# Reading the interface of a RusA minibinder

The surface this binder covers runs along an exposed strand near the target's C-terminus, across a neighbouring helix and onto several loops, including the N-terminal tail. The target is a RusA family crossover junction endodeoxyribonuclease from Pediococcus pentosaceus, and the binder has 86 residues. All structures and binding effects here are computed, not measured.

Target sequence: MANQVIKEQYSTEPLQGALHVQIKFYRSVQKSVSKVERRRRLSGVHRPTTKPDIDNLFKAVTDACTGIVWKDDNQIVSTKSDKFYSEDPRVEICVERL

Starting binder: MSLFDIFRDLAKKKGPSEVEISDDDDDASLYVWYDANTDRMFISFRLKGAEKDDDDFKEKDEEKLDKEFAKKLRKLMRKLAKILKQ

This is the structural model for those sequences.
């Protein structure tokens, strides 16, 4: 039984149904800021209020996931998006079925 | 079976499990895992070089970053789906 499961090819298809999607955008702290301001940004006291705009970032992420992670963006019935500073710049996508 | 189901099943078989893929140029990477405590799938995406001009963004810089970001993310998502289909 286990060997048969291991030998099976995955048949992937997009997730269906209502989804909650969270997206966190992490950018680096600018090099030109003071040590005090750097500390404030990394702690979350200050968040990015510069470009890129969060709606453009959200659109880019959800477009890239559509047809692969989920079938259609209309499945996203709940969402939360945040912009943060971090020493590890990245985008984190969280998918939860409702 | 969805990507969600695949990563949930991997976590069930082997405990906490994570998959990382990179593009051919090694300037973007995707990291995927499932959290059994919350029943959520997580995808982390990193793009090198996007930080070189990080002191200020202008509208033109935002459009360029959005295009490069979207292109690389979409390419890695397709690569993930292809690898798992094998």
């Amino acid at each position: 039984m286990a060997n048969q499961v291991i030998k099976e090819q995955y048949s992937t298809e997009p997730l269906q149904g209502a989804l909650h999607v969270q997206i966190k955008f992490y950018r680096s702290v600018q090099k030109s800021v003071s040590k005090v301001e750097r500390r404030r940004r990394l702690s979350g006291v200050h968040r990015p209020t510069t470009k890129p705009d969060i709606d453009n970032l959200f659109k880019a992420v959800t477009d890239a996931c559509t047809g692969i992670v989920w079938k259609d963006d209309n499945q996203i019935v709940s969402t939360k998006s945040d912009k943060f500073y971090s020493e590890d710049p990245r985008v984190e996508i969280c998918v939860e079925r409702l | 079976m969805s990507l969600f189901d695949i990563f949930r099943d991997l976590a069930k078989k082997k405990g906490p499990s994570e998959v990382e893929i990179s593009d051919d140029d090694d300037d973007a990477s995707l990291y995927v895992w499932y959290d059994a405590n919350t029943d959520r799938m997580f995808i982390s995406f990193r793009l090198k070089g996007a930080e070189k001009d990080d002191d200020d963004f202008k509208e033109k810089d935002e459009e360029k970053l959005d295009k490069e970001f979207a292109k690389k993310l979409r390419k890695l998502m397709r690569k993930l789906a292809k690898i798992l289909k094998q």

Each trial changes binder residues in the reference, the best design so far. Changes carry forward only when they improve on it.

## Trial 1

Does binding get worse or better with Met1Leu+Lys13Arg+Lys85Glu+Gln86Leu?

Prediction: Most likely neither.

The pose shifts. At the binder's N-terminus, Met1 packs against target Tyr10 and makes backbone hydrogen bonds to Ser11 and Glu13, whereas Leu1 rests on target Thr12. Arg13 adds a hydrogen bond to the backbone of target Gln9, so gains and losses may cancel.

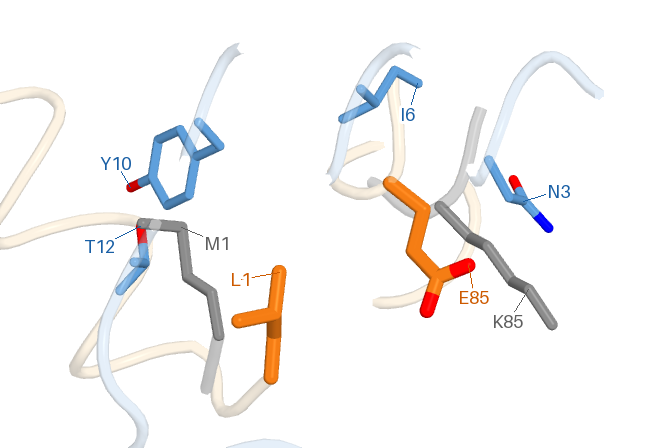
Met1Leu+Lys85Glu near target Asn3, Tyr10 and Thr12, with the old binder overlaid on the new pose, old side chains gray, new ones orange and target residues blue. These views use one predicted model apiece and draw its polar contacts as dashes; the text follows the consensus of the predictions, so the two can differ.

## Trial 2

How is binding affected by Phe4Glu+Glu51Arg+Glu62Leu+Leu73Tyr?

Prediction: Negatively, and by a large margin.

Glu4 gains a salt bridge to target Arg97, but the pose shifts. In the second helix, position 62 moves from target Lys51 and Pro52 to Asn56 and Ala60, and position 73 from target Val61 and Ala64 to Ile68 and Val69. Arg51 loses hold of target Pro89. Charge beside target Leu15 or extra bulk at position 73 could be responsible, but neither is isolated.

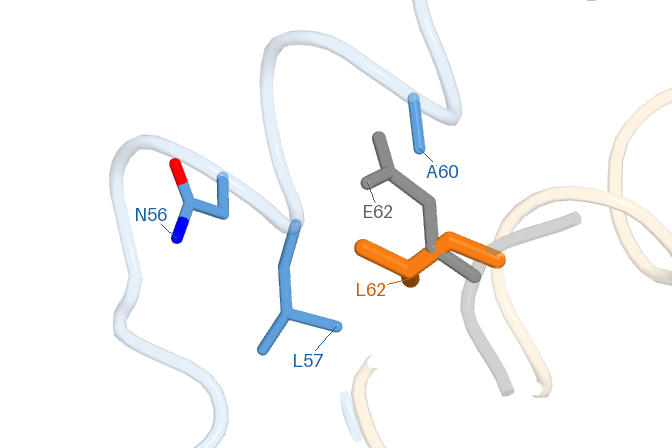
Glu62Leu near target Asn56, Leu57 and Ala60, with the old binder overlaid on the new pose.

## Trial 3

In what direction, if any, would Phe4Tyr move binding?

Prediction: No direction; it stays put.

Both rings, projecting from the first helix, pack against target Leu15 and Arg97. The site appears to have room for a hydroxyl without rewarding it.

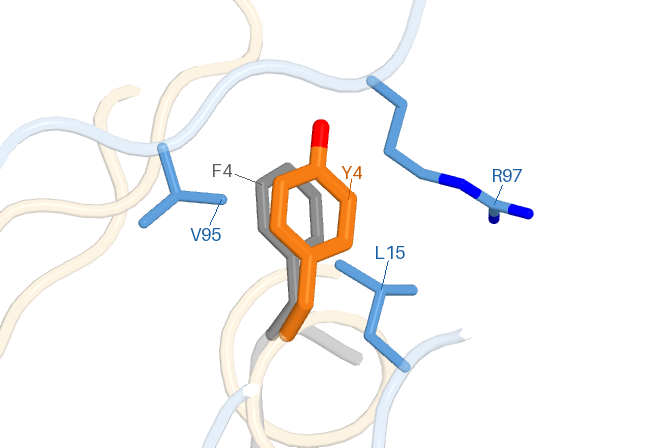
Phe4Tyr beside target Leu15, Val95 and Arg97.

## Trial 4

What impact does Glu51Val have on the bound state?

Prediction: The bound state is essentially unaltered.

Glu51, in a binder loop, lies against target Pro89, while the shorter valine only grazes Pro89 and Ser28. That packing seems dispensable, or is offset by new contacts such as binder Asp53 with target Lys31.

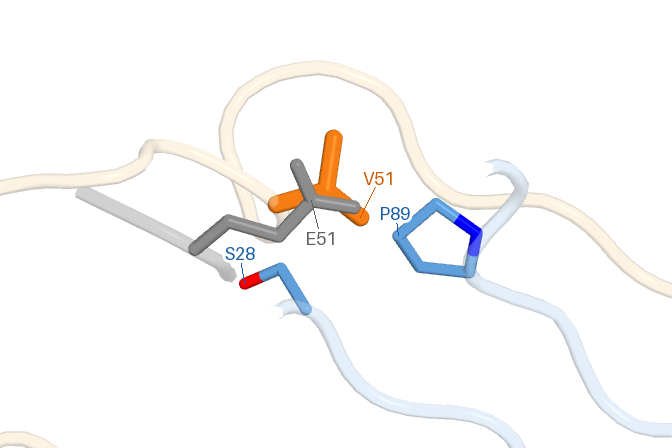
Glu51Val near target Ser28 and Pro89.

## Trial 5

After Leu10Met, how well does this binder bind?

Prediction: Probably about as well as before.

Leu10, in the first helix, only brushes target Tyr10, and methionine finds no lasting partner. There is apparently little to lose here.

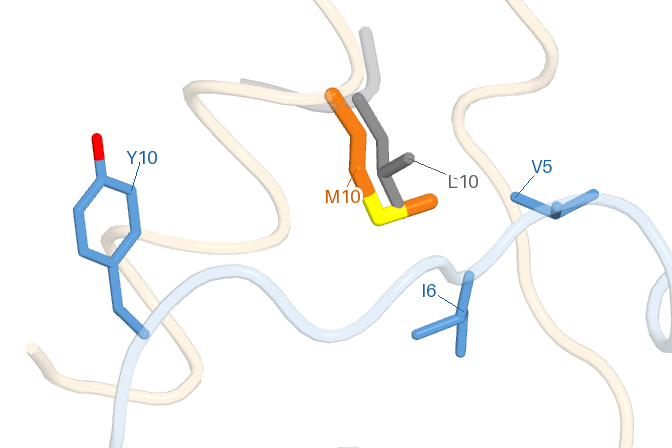
Leu10Met near target Val5, Ile6 and Tyr10.

## Trial 6

Does binding get worse or better with Met77Arg?

Prediction: Worse, most likely.

Met77, in the second helix, packs against target Ile68. Arginine instead touches target Ala64 and hydrogen-bonds to the backbone of Asp63, and the pose shifts. A long, charged side chain seems a poor substitute for hydrophobic cover over Ile68, even with the added bond.

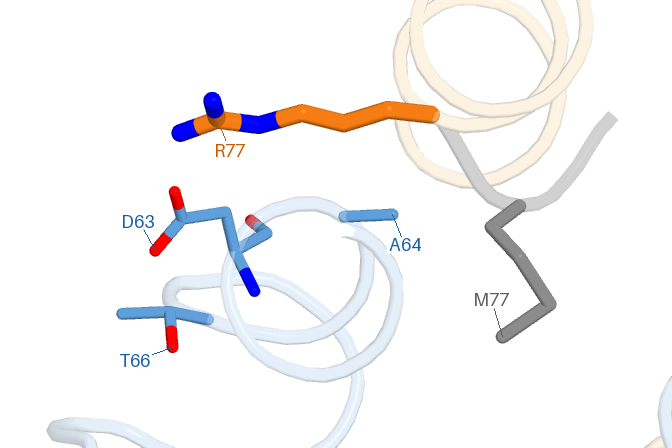
Met77Arg near target Asp63, Ala64 and Thr66, with the old binder overlaid on the new pose.

## Trial 7

How is binding affected by Phe69Tyr?

Prediction: Positively.

This second-helix ring keeps target Val91 but trades Ala60 and Val61 for Leu57. Elsewhere, binder Phe45 gains packing with target Val91, and binder Lys14 forms a salt bridge with target Glu8. No hydrogen bond from the new hydroxyl to the target appears, so better seating is the likelier explanation. This variant becomes the reference.

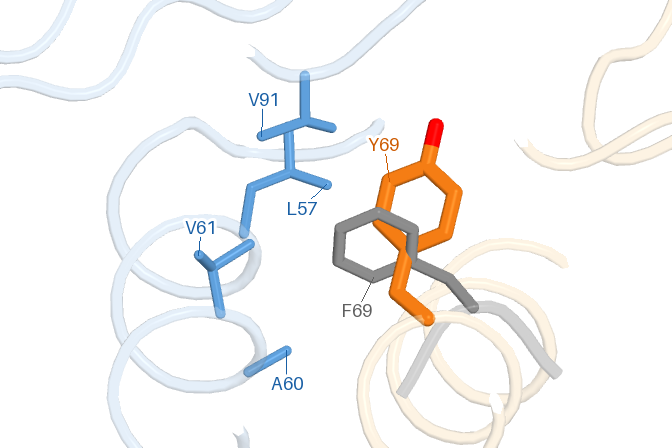
Phe69Tyr among target Leu57, Ala60, Val61 and Val91.

## Trial 8

Which way, if any, would Val19Ala+Arg40Ser+Ile43Leu+Lys52Arg move binding?

Prediction: Neither way.

In the binder's third strand, Ser40 gives up arginine's salt bridge with target Glu96, but Leu43 preserves both packing and backbone bonding with target Ile93. Ala19 loses target Ala2, and Arg52 keeps a backbone bond to target Arg27. Strand pairing may matter more than the salt bridge.

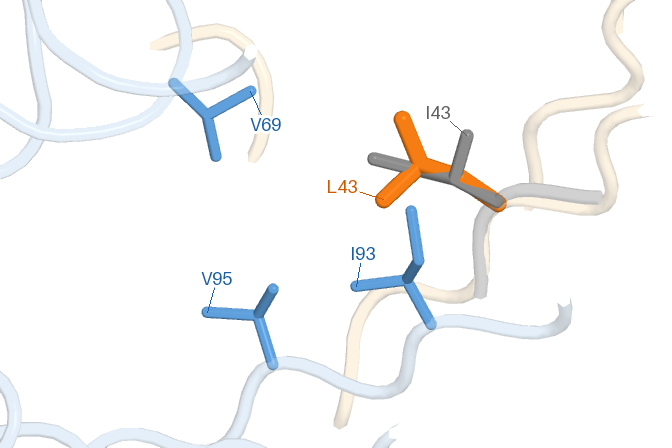
Ile43Leu beside target Val69, Ile93 and Val95.

## Trial 9

How would you characterise the impact of Ile6Val+Glu18Gly+Asp66Tyr+Leu84Thr on the bound state?

Prediction: Its stability is about the same.

In the second helix, Tyr66 extends beyond target Asn56 to Pro52 and Leu57, adding hydrogen bonds. Thr84 replaces leucine's contacts with target Tyr10 and Thr12 with a hydrogen bond to Thr12, and Val6 loses Thr12. Gains at one site may offset losses at the other.

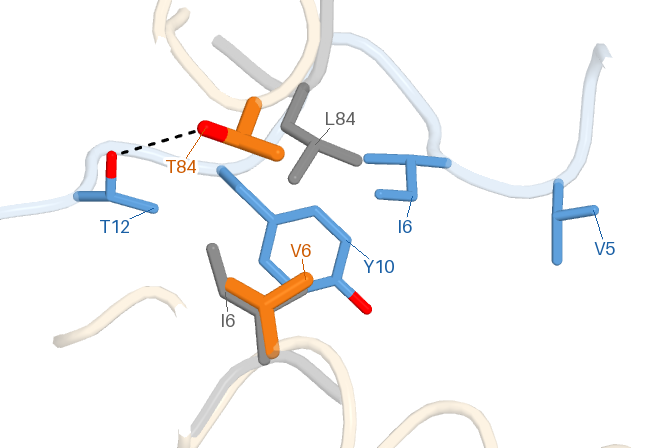
Leu84Thr+Ile6Val near target Val5, Ile6, Tyr10 and Thr12.

## Trial 10

After Phe42Ile+Phe45Ile+Glu51Lys+Ala81Leu, how well does this binder bind?

Prediction: Probably better than before.

Ala81, in the second helix, scarcely reaches target Thr12, whereas leucine packs against both Thr12 and Ile68. The isoleucines retain contacts with target Cys94 and Val91, and their branched side chains suit a strand. Lys51 keeps target Pro89 but loses Arg27 and Ser28. Filling space at position 81 is a plausible cause, though untested alone. All four changes enter the reference.

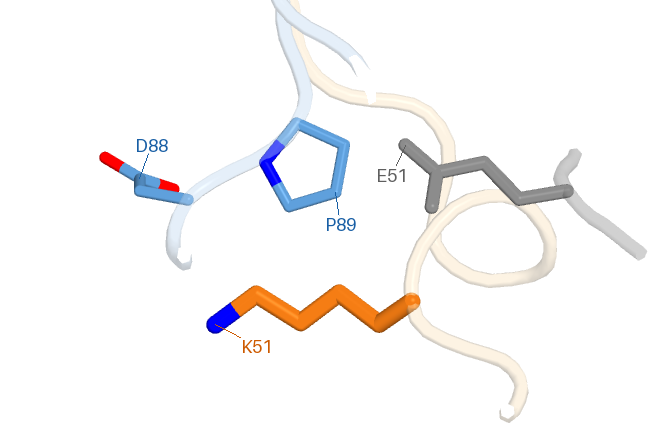
Glu51Lys near target Asp88 and Pro89, with the old binder overlaid on the new pose.

## Trial 11

Does binding get worse or better with Glu20Asp+Leu81Lys+Leu84Ala+Gln86Ala?

Prediction: Worse, most likely.

Lys81 keeps target Ile68 but loses Thr12. Ala84 surrenders leucine's packing with target Ile6, Tyr10 and Thr12, along with the backbone bond to Tyr10. Positions 20 and 86 make little contact to begin with, so weakening both nonpolar contacts with the target's tail may explain the loss.

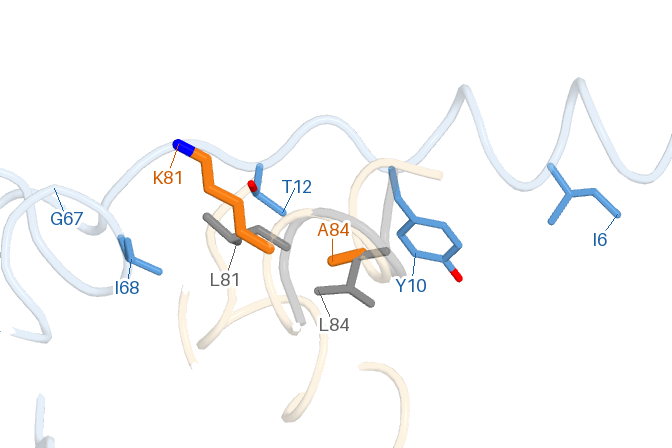
Leu84Ala+Leu81Lys near target Ile6, Tyr10, Thr12 and Ile68.

## Trial 12

How is binding affected by Val19Leu+Ile21Phe+Glu62Gln+Arg74Glu?

Prediction: It isn't, really.

In the first strand, Leu19 adds target Val5 to its contact with Ile6, while Phe21 stays out of contact. Gln62 touches target Arg27 without glutamate's salt bridge. Position 74 packs against target Ala64 with either charge, suggesting that the side chain's carbon stem makes this contact.

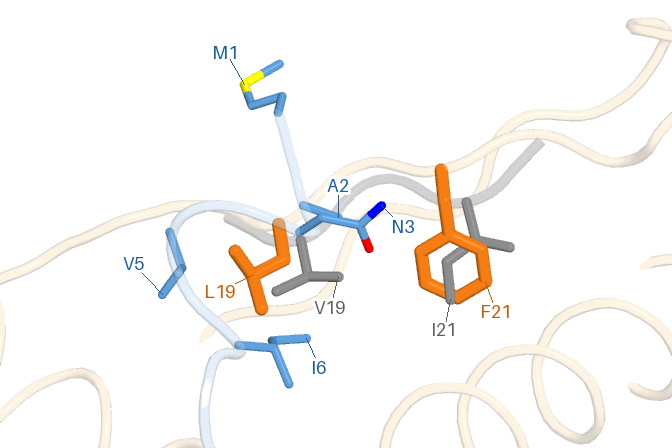
Val19Leu+Ile21Phe near target Ala2, Asn3, Val5 and Ile6.

## Trial 13

In what direction, if any, would Glu20Val+Arg40Leu+Asp55Tyr+Ala70Val move binding?

Prediction: It stays about where it is.

Leu40 still touches target Glu96 but loses the salt bridge and a hydrogen bond to target Gln22. Tyr55 lets go of target Lys31, while Val70 keeps target Ala60. The lost polar bonds may be worth little because water competes for them.

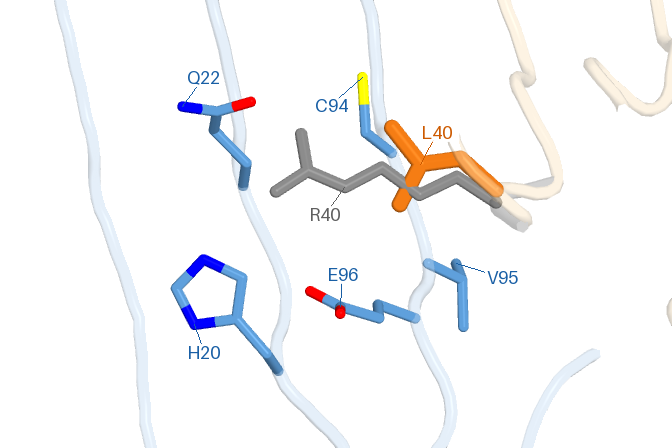
Arg40Leu near target Gln22, Val95 and Glu96.

## Trial 14

What impact does Glu62Gly have on the bound state?

Prediction: The bound state is essentially unaltered.

Removing the side chain eliminates a salt bridge with target Arg27 and most contact with target Lys51. This single change supports the inference that the charge pair contributes little.

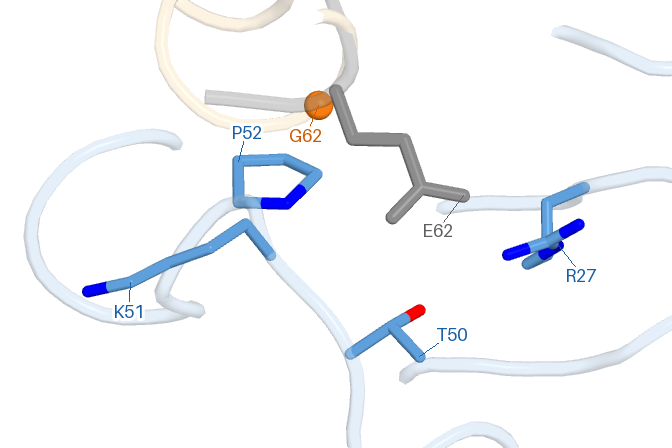
Glu62Gly near target Arg27, Lys51 and Pro52.

## Trial 15

After Met1Lys+Val19Leu+Arg40Ser+Ile42Phe, how well does this binder bind?

Prediction: Probably about as well as before.

Lys1 preserves packing with target Tyr10 and the backbone bond to Glu13, though not to Ser11. Leu19 adds target Ala2, Phe42 adds target Glu92, and Ser40 again drops the salt bridge. The return to phenylalanine hints that Ile42 is not essential to the earlier gain.

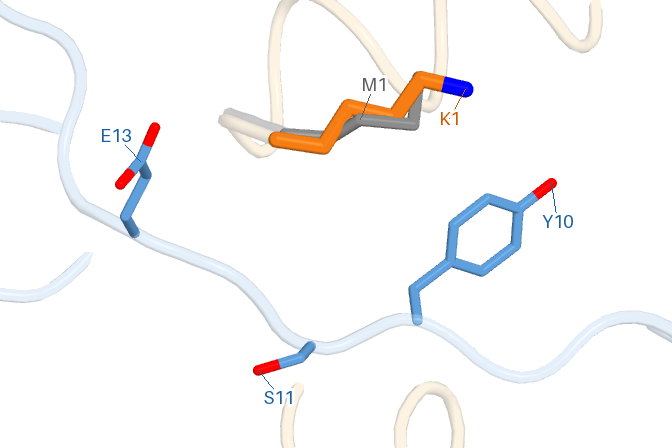
Met1Lys beside target Tyr10, Ser11 and Glu13.

## Trial 16

Does binding get worse or better with Ser2Asn+Phe4Tyr+Asp54Ser+Lys79Arg?

Prediction: Most likely neither.

Loop residue 54 exchanges a hydrogen bond with target Ser28 for bonds to Arg27 and the Gln30 backbone, apparently an even trade. Asn2 keeps target Leu15, while Tyr4 retains only target Arg97. Position 79 has no steady partner in either form.

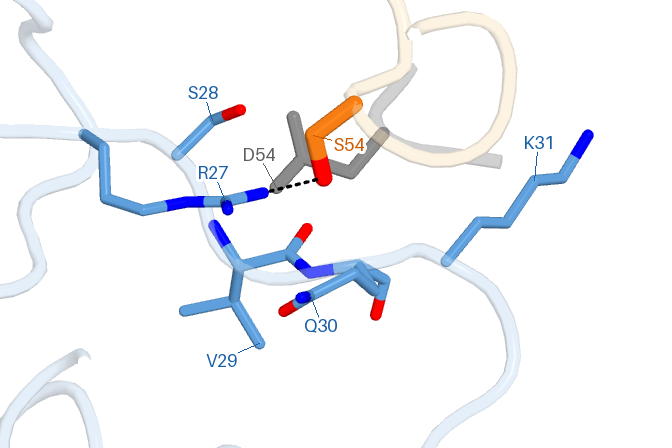
Asp54Ser near target Arg27, Ser28 and Gln30.

## Trial 17

How is binding affected by Asp39Gln?

Prediction: Not appreciably.

In the third strand, neutral glutamine loses aspartate's salt bridge with target Arg97 and only skims Val95 and Glu96. This charge pair, too, appears optional.

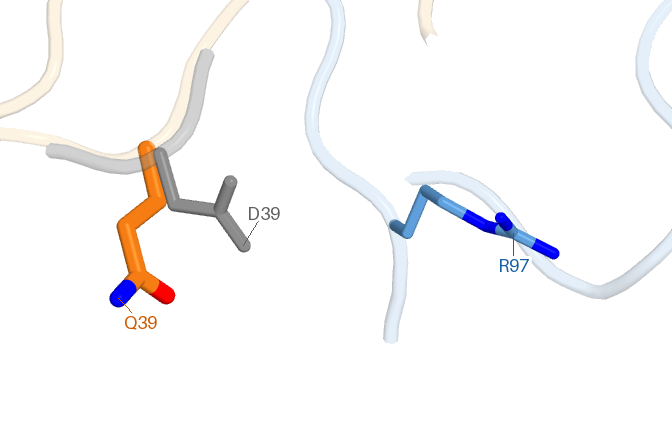
Asp39Gln near target Arg97.

## Trial 18

Which way, if any, would Phe4Trp+Ser44Phe+Ile45Met+Asp54His move binding?

Prediction: Downward, and steeply.

Trp4 leaves target Leu15 and lies along Val95, Glu96 and Arg97. Phe44 gains target Glu92, Met45 keeps its backbone bond to target Val91 but loses the packing, and His54 loses target Ser28. The pose shifts, detaching binder Met1 from the target's tail. Tryptophan may be too bulky here, but the four changes cannot be separated.

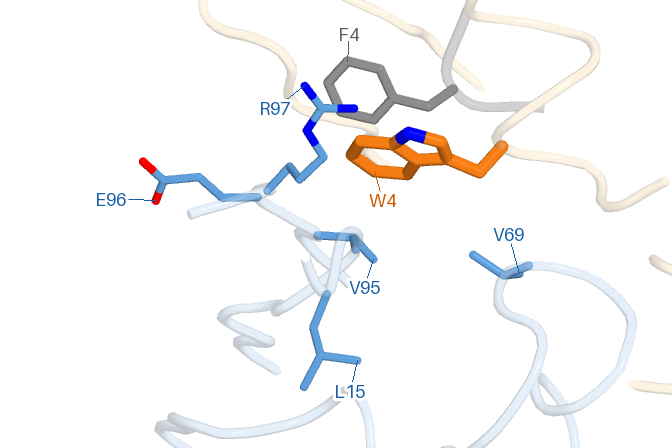
Phe4Trp near target Leu15, Val95, Glu96 and Arg97.

## The best design

The design from trial 10 is the best overall. It carries Phe42Ile+Phe45Ile+Glu51Lys+Phe69Tyr+Ala81Leu and is predicted to bind far better than the start, with a confidently modelled interface.

Final binder: MSLFDIFRDLAKKKGPSEVEISDDDDDASLYVWYDANTDRMIISIRLKGAKKDDDDFKEKDEEKLDKEYAKKLRKLMRKLLKILKQ

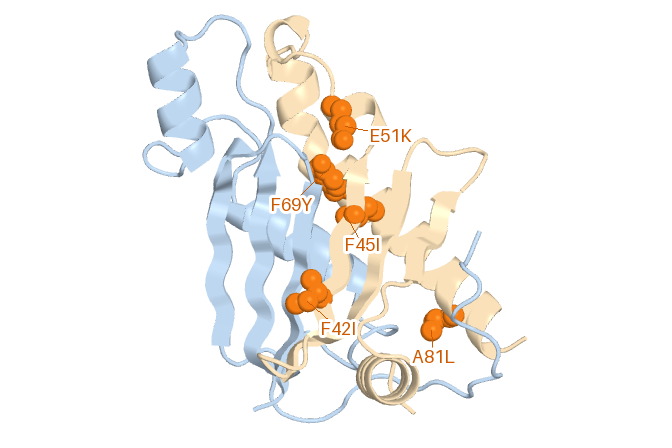
The final complex, with the target pale blue, the binder pale orange and side chains that differ from the start as orange spheres.

## What this target wants

The predictions favor a binder strand whose positions 41, 43 and 45 pair by backbone with target Val95, Ile93 and Val91 and cover them with nonpolar side chains. Alongside it, they favor tyrosine at binder position 69 and retain Leu73 and Met77 against target Val61, Ala64 and Ile68. Leucines at binder positions 81 and 84 appear to suit the target's tail, while phenylalanine or tyrosine fits at position 4.

Salt bridges from binder positions 39, 40 and 62 look optional. The predictions argue against arginine at position 77 and, less certainly because other changes accompany them, against glutamate or tryptophan at 4, tyrosine at 73, methionine at 45, and lysine at 81 together with alanine at 84.